The chemical problem at this site is to cover nonpolar side chains spread over several helices while satisfying the charged groups that lie among them. The target is a helix-turn-helix transcriptional regulator from Bacteroidota, possibly just one domain of it, and the binder is a 71-residue miniprotein.

Target: MKNITDKDILKQYISKELSDWKVQADYYELNKDWLDKSAMIAIKILSTLRSLSLTQKELAESIGVTPQYINKVVKGQENLSLETICKIERALGVTLIAVPAFETTQLNTQQNRLSV

Starting binder: SLSNEEKIVLIFRNLSELAHIIEQIKKEAEKAGGPIRYRLRIGESEVEVEATPDTSENEILRKIFEAFLSQ

Predicted complex (target, then binder):
Amino acid sequence: MKNITDKDILKQYISKELSDWKVQADYYELNKDWLDKSAMIAIKILSTLRSLSLTQKELAESIGVTPQYINKVVKGQENLSLETICKIERALGVTLIAVPAFETTQLNTQQNRLSV
Amino acid sequence: SLSNEEKIVLIFRNLSELAHIIEQIKKEAEKAGGPIRYRLRIGESEVEVEATPDTSENEILRKIFEAFLSQ
């Protein structure tokens, strides 16, 4: 059986974080488009840290931020800059975001070949 | 499998939908005048919670959270 102290700490966290959960639900509904992306990025960071046996503190040190900042990031509600996302991608060796392909192959390919 | 931190992110991600479901659970418990059992899906997980007319919305959310984390 797991340590009873760990369960007590988790229960205290749940009570604190969900005290205004209806307000948070409204905020999430209004901002669902970008908050969904932030949540999925957070989950990918957490799963990657677990896969690599890395701590949030070690990630923070590798990209020059505080452990407190990484803790906020992995809660999945931060509006992350592209720069921060790329730093995390390089540090962890994973892809967190991708831009859909823009297809201009005929025009761009001809221009690239002609300028060489 | 998901860690507890990952499950917590998913709970917050789904809070607006959970708010609607919790409201429905309360209405159904009040109609029944007694205990009901409600099943809901979170991601690929399925959780079951029991509610009565006296069970507050906060308590229902806590039950959902604890059931999901115990998986």
């Amino acid at each position: 059986m797991k340590n009873i102290t760990d369960k007590d700490i988790l229960k205290q966290y749940i009570s604190k974080e969900l005290s205004d959960w209806k307000v948070q639900a409204d905020y999430y509904e209004l901002n669902k488009d970008w908050l969904d992306k932030s949540a999925m990025i957070a989950i990918k960071i957490l799963s990657t840290l677990r896969s690599l046996s890395l701590t949030q503190k070690e990630l923070a040190e590798s990209i020059g931020v505080t452990p407190q900042y990484i803790n906020k990031v992995v809660k999945g509600q931060e509006n992350l800059s592209l720069e921060t996302i790329c730093k995390i991608e390089r540090a962890l060796g994973v892809t967190l975001i991708a831009v859909p392909a823009f297809e201009t192959t005929q025009l761009n390919t001809q221009q690239n070949r002609l300028s060489v | 499998s998901l860690s507890n931190e990952e499950k917590i992110v998913l709970i917050f991600r789904n809070l607006s939908e959970l708010a609607h479901i919790i409201e429905q659970i309360k209405k159904e418990a009040e109609k029944a005048g007694g205990p009901i059992r409600y099943r809901l899906r979170i991601g690929e997980s399925e959780v079951e919670v029991e509610a009565t007319p006296d069970t507050s919305e906060n308590e229902i959310l806590r039950k959902i959270f604890e059931a999901f984390l115990s998986q």

The binder's first helix runs across target Leu46, Ile43, Ala39 and Tyr28 toward Trp21, while its second covers target Leu10, Ile14, Leu18 and Trp21. All structures here, and all judgments of whether binding rises, falls or holds, are computed rather than measured. Each variant is made by editing the reference, the best binder so far.

## Variant 1

S3Q+E6L changes loop residue Ser3, which grazes target Arg50, and first-helix Glu6, which salt-bridges that arginine, hydrogen-bonds to the target's Ser47 backbone and lies against its Ile43 and Leu46. The predicted complex appears far less stable than the reference. No reliable pose emerges, but leucine cannot pair with arginine, a plausible cost.

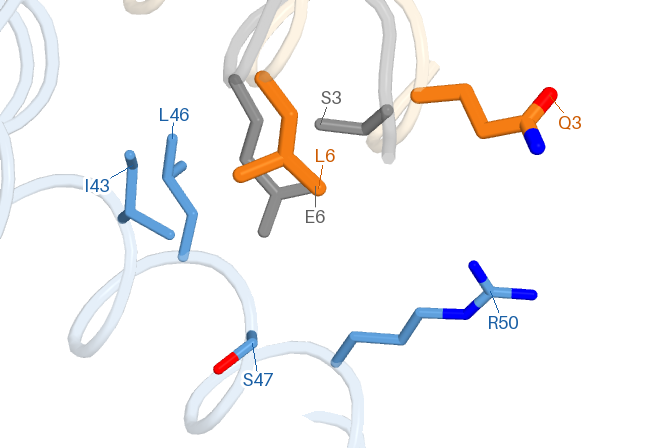
E6L and S3Q near target Ile43, Leu46, Ser47 and Arg50, with old side chains gray, new ones orange and target residues blue. Only one of the repeated predictions is pictured each time, with dashes for its possible hydrogen bonds; only those that persist from model to model count as bonds in the text.

## Variant 2

L10M+L15E replaces first-helix leucines: Leu10 touches target Ile43, and Leu15 target Gln24 and Ala25. The variant is predicted to be a severely compromised binder. Its placement is uncertain; burying a carboxylate at 15 may be costly, though Met10 could contribute.

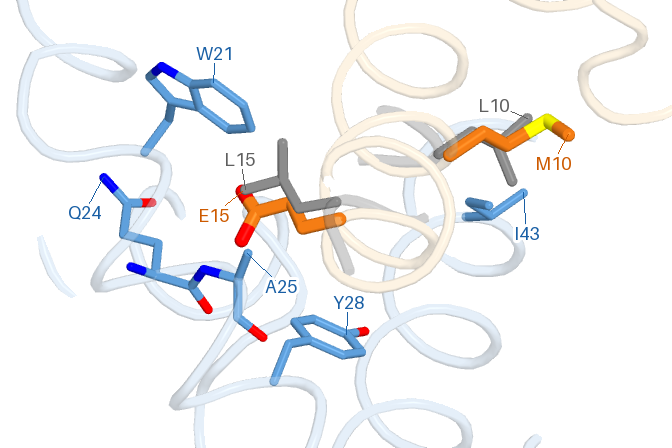
L15E and L10M laid onto the earlier pose, by target Trp21, Gln24, Ala25, Tyr28 and Ile43.

## Variant 3

In R13M+N58D, first-helix Arg13 starts out against target Tyr28 and Ala39, salt-bridged to Asp36, while second-helix Asn58 hydrogen-bonds to target Trp21. This is a better predicted binder and becomes the reference. Met13 keeps the packing, adds target Met40 and makes a backbone hydrogen bond to target Lys32; Asp58 still bonds to Trp21. Nonpolar burial may outweigh the salt bridge, although neither edit is isolated.

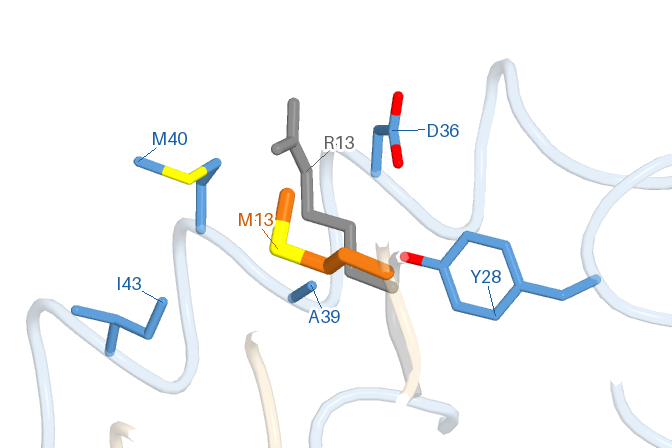
R13M among target Tyr28, Asp36, Ala39, Met40 and Ile43.

## Variant 4

L15F+D58E+L61M+E66P alters Leu15, against target Trp21, Gln24 and Ala25; Asp58, bonded to target Trp21; Leu61, on target Leu18 and Trp21; and Glu66, on target Leu10. Predicted affinity falls steeply. Phe15 keeps the same neighbors, but Glu58 trades the hydrogen bond for contact with Leu18, Met61 retains only Trp21, and Pro66 disengages. The missing bond and a proline in the second helix are reasonable suspects.

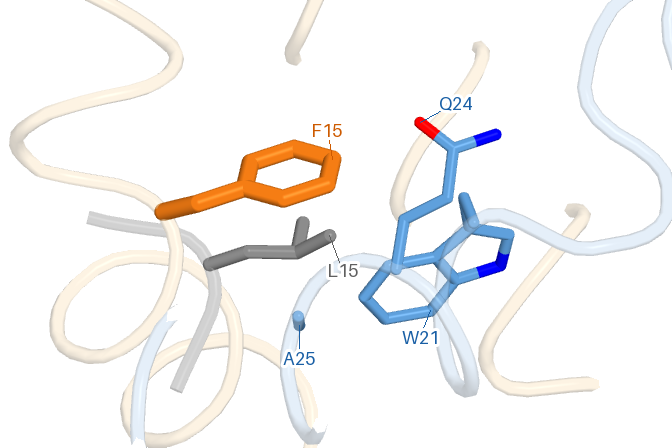
L15F beside target Trp21, Gln24 and Ala25.

## Variant 5

E6K+M13L+E57L+L69K changes Glu6 and Glu57, paired with target Arg50 and Lys22 respectively; Met13, in the target's Tyr28 patch; and Leu69, on target Ile4 and Leu10. The modelled complex appears much less stable, with no dependable pose. Removing acids that face basic groups, and putting lysine opposite Arg50, probably both matter.

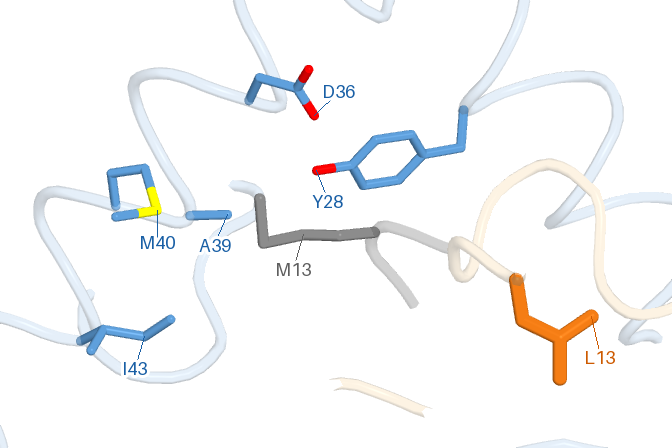
M13L laid onto the earlier pose, among target Tyr28, Asp36, Ala39, Met40 and Ile43.

## Variant 6

M13R+E57D returns arginine to where Met13 meets target Tyr28, Ala39 and Met40, and shortens the acid paired with target Lys22. The variant behaves computationally as a weaker binder. Arg13 regains target Asp36 but misses Tyr28 and Met40, while Asp57 keeps its salt bridge. That suggests, without proving, that methionine suits this patch better.

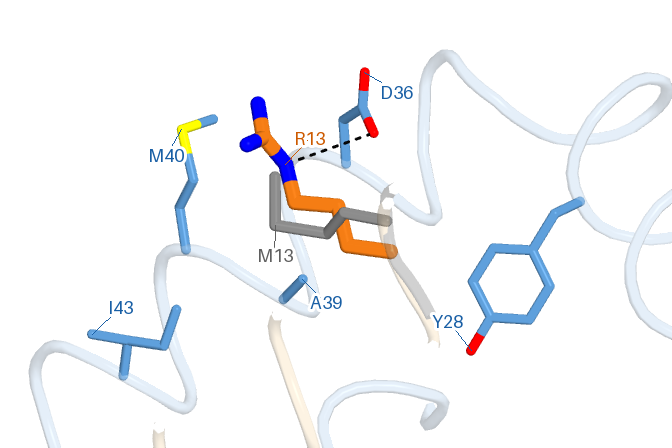
M13R with target Tyr28, Asp36, Ala39, Met40 and Ile43.

## Variant 7

F12Y+L61T edits first-helix Phe12 and second-helix Leu61, both touching target Leu18, with Leu61 also on target Trp21. It is expected to bind worse than the reference. Tyr12 keeps Leu18, reaches target Tyr28 and hydrogen-bonds to target Gln24 and the Glu17 backbone, while Thr61 loses Leu18. The new bonds may not repay the desolvation and reduced nonpolar cover.

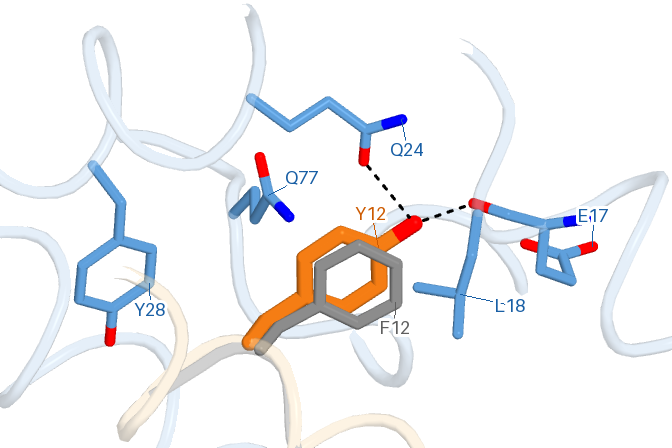
F12Y near target Glu17, Leu18, Gln24, Tyr28 and Gln77.

## Variant 8

E6S+E57K replaces the acids paired with target Arg50 and Lys22. The result is a large loss of predicted affinity, and the pose is unresolved. Serine cannot form a salt bridge and Lys57 would face another lysine, so an electrostatic cause is likely.

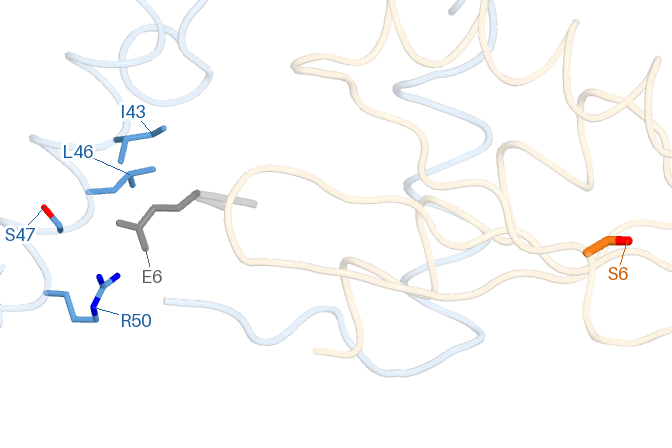
E6S laid onto the earlier pose, near target Ile43, Leu46, Ser47 and Arg50.

## Variant 9

T55F+L61F+R62A+E66A changes Thr55, a loop residue without steady target contact; Leu61, on target Leu18 and Trp21; Arg62, against target Ile14 and the like-charged Lys11; and Glu66, on target Leu10. The computed complex appears more stable, and this becomes the reference. Phe61 spans target Ile14 and Trp21, Ala62 makes only glancing contacts, Ala66 touches target Asp6, and Phe55 stays uninvolved. Relieved repulsion and a larger nonpolar side chain at 61 could each help.

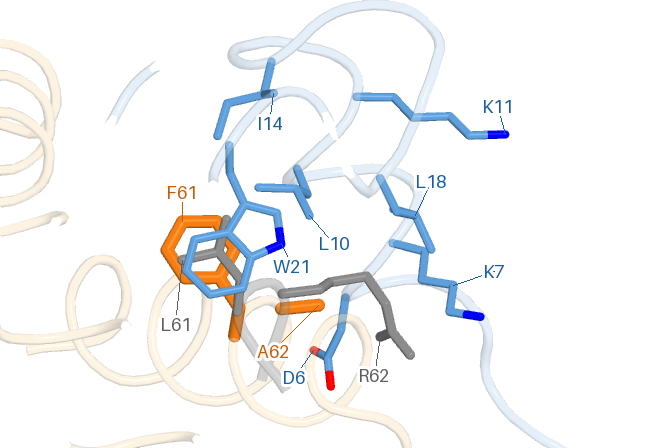
L61F and R62A with target Asp6, Lys7, Leu10, Lys11, Ile14, Leu18 and Trp21.

## Variant 10

S3D+E6W+A19F+A66M edits Ser3 and Glu6, by target Arg50; Ala19, on target Trp21; and Ala66, on target Asp6. The prediction is a badly compromised binder with no trustworthy pose. Glu6 is again missing, and the added bulk may crowd the interface.

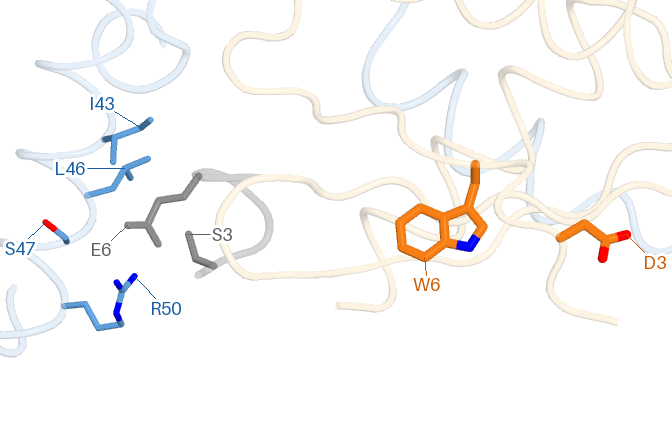
E6W and S3D laid onto the earlier pose, by target Ile43, Leu46, Ser47 and Arg50.

## Variant 11

I8L+L15M+D58N+F61L alters Ile8, on target Tyr13; Leu15, on target Gln24 and Ala25; Asp58, bonded to target Trp21; and Phe61, on target Ile14 and Trp21. The model makes this a worse binder than the reference. Leu8 disengages, Met15 exchanges Gln24 for Trp21, Asn58 keeps the bond, and Leu61 touches only Trp21. Thinner packing may be responsible.

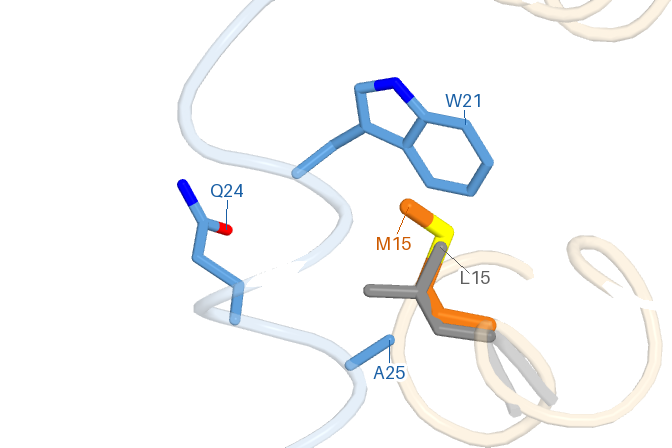
L15M beside target Trp21, Gln24 and Ala25.

## Variant 12

E6K+F12Y+F61W+F65Y changes Glu6, paired with target Arg50, and the phenylalanines covering target Ile14 and Gln24 (Phe12), Ile14 and Trp21 (Phe61), and Leu10 (Phe65). Predicted affinity drops sharply. The binder shifts: Lys6 hydrogen-bonds to target Ser47, Tyr12 moves to target Tyr28, Trp61 keeps only Trp21, and Tyr65 loses contact. Charge reversal and disturbed aromatic packing could both contribute.

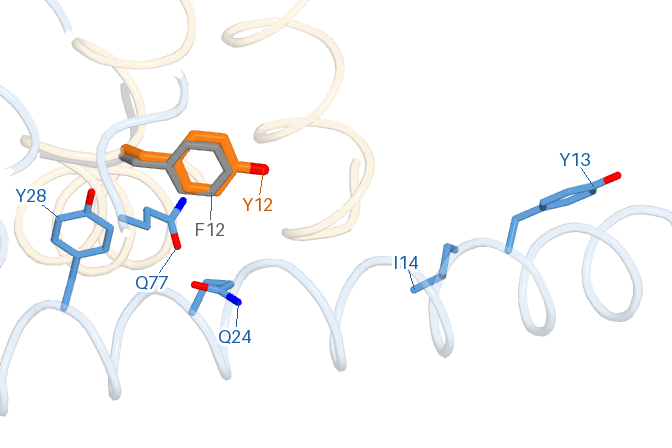
F12Y with target Tyr13, Ile14, Gln24, Tyr28 and Gln77.

## Variant 13

I8R+S16P+E57D+K63L edits Ile8, on target Tyr13; Ser16, on target Glu29; and Glu57 and Lys63, paired with target Lys22 and Asp6. The predicted complex appears about as stable as the reference, which stays in place. In a shifted pose, Arg8 pairs with target Glu17, Pro16 meets target Tyr28 and Glu29, Asp57 holds Lys22, and Leu63 reaches target Leu10. Gains and losses seemingly cancel.

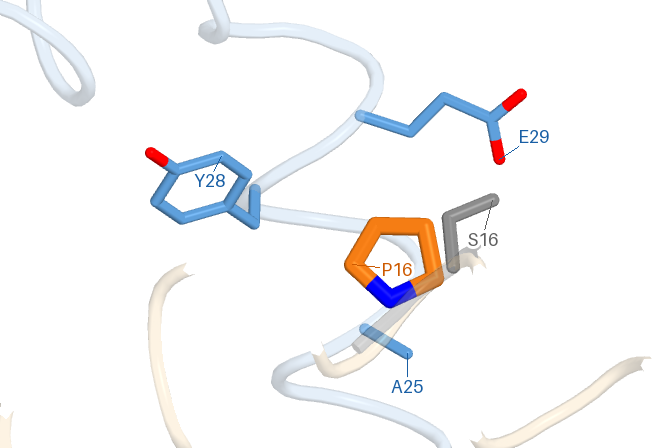
S16P near target Ala25, Tyr28 and Glu29.

## Variant 14

F12Y+E57F changes Phe12, against target Ile14 and Gln24, and Glu57, paired with target Lys22. The variant is modelled as a weaker binder. Tyr12 only brushes the target, and Phe57 lies on target Trp21, which apparently cannot offset the lost salt bridge and looser packing at 12.

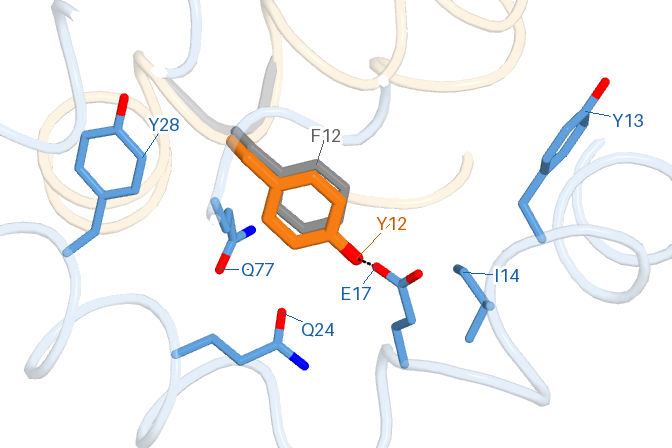
F12Y among target Tyr13, Ile14, Glu17, Gln24, Tyr28 and Gln77.

## Variant 15

S3W+L10Y+L15F+F65I replaces Ser3, near target Arg50; Leu10, on target Ile43; Leu15, on target Gln24 and Ala25; and Phe65, on target Leu10. Binding is predicted to be far worse. The new residues keep those neighbors and Phe15 adds target Trp21 and Tyr28, though binder Met13 loses Tyr28 and Phe12 loses Gln24. Crowding is possible, but the contacts hardly explain so large a drop.

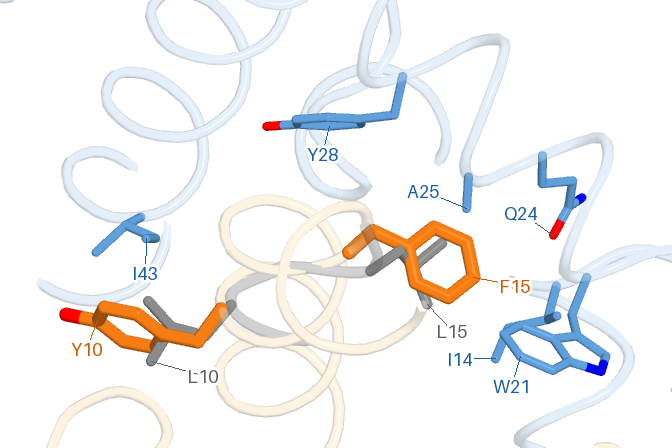
L15F and L10Y with target Ile14, Trp21, Gln24, Ala25, Tyr28 and Ile43.

## Variant 16

I8Y+F12N+A19K+E57D edits Ile8, on target Tyr13; Phe12, on target Ile14 and Gln24; Ala19, on target Trp21; and Glu57, paired with target Lys22. Predicted affinity declines. Lys19 gains a salt bridge to target Asp26 and Asp57 keeps its own, but Tyr8 and Asn12 scarcely reach the target. Lost nonpolar packing probably dominates.

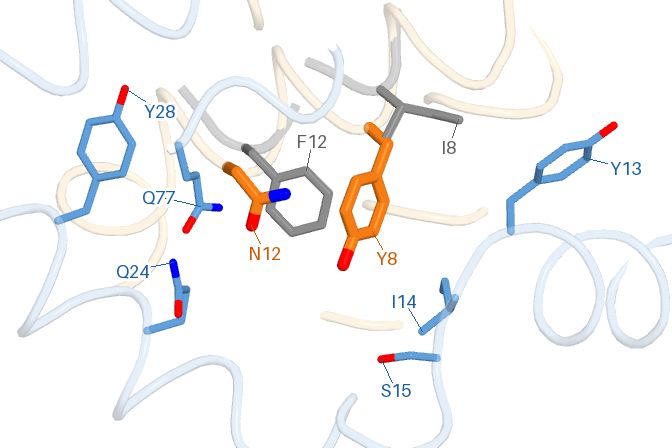
F12N and I8Y near target Tyr13, Ile14, Ser15, Gln24, Tyr28 and Gln77.

## Variant 17

I11F+L15I+E59Y+F61M changes Ile11, without steady target contact; Leu15, on target Gln24 and Ala25; Glu59, grazing target Lys7; and Phe61, on target Ile14 and Trp21. The computed complex appears more stable, making this the reference. Phe11 reaches target Leu18, Ile15 lies on target Ala25 and Tyr28, Tyr59 covers target Lys7 and Leu10, and Met61 spans target Leu18 and Trp21. Recruiting nearly idle positions plausibly helps. Met61 also appeared in the much weaker variant 4, so its value may depend on its neighbors.

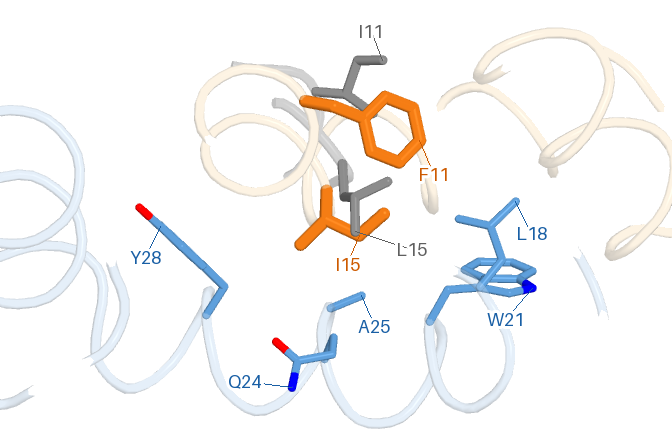
L15I and I11F with target Leu18, Trp21, Gln24, Ala25 and Tyr28.

## The resulting design

Variant 17 is the best overall, with a confidently modelled interface and far better predicted binding than the start. It carries I11F+R13M+L15I+T55F+N58D+E59Y+L61M+R62A+E66A.

Final binder: SLSNEEKIVLFFMNISELAHIIEQIKKEAEKAGGPIRYRLRIGESEVEVEATPDFSEDYIMAKIFAAFLSQ

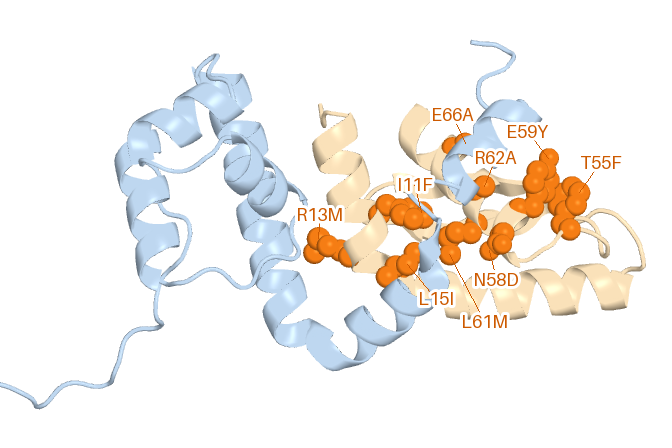
The final complex, with the target pale blue, the binder pale orange and side chains that differ from the start as orange spheres.

## What the target wants

The predictions favor nonpolar packing flanked by acids. Binder Glu6 pairs with target Arg50, and every variant replacing it fares far worse. An acid at 57 pairs with target Lys22, while Asp or Asn at 58 hydrogen-bonds to target Trp21.

Along the first helix, they favor Val9 against target Ala39 and Ile43, Met13 against target Tyr28 and Met40, phenylalanines at 11 and 12 near target Leu18 and Gln24, and a branched aliphatic residue at 15 over target Ala25. Along the second, they favor Tyr59 on target Lys7 and Leu10, a sizeable nonpolar residue at 61 on target Trp21, alanine at 62, and Phe65 against target Tyr13 and Leu18.

They disfavor lysine opposite target Arg50 or Lys22, polar groups at binder position 12, charge or aromatic bulk at 15, and probably arginine at 62 beside target Lys11. Because every variant combines edits, these preferences remain inferences.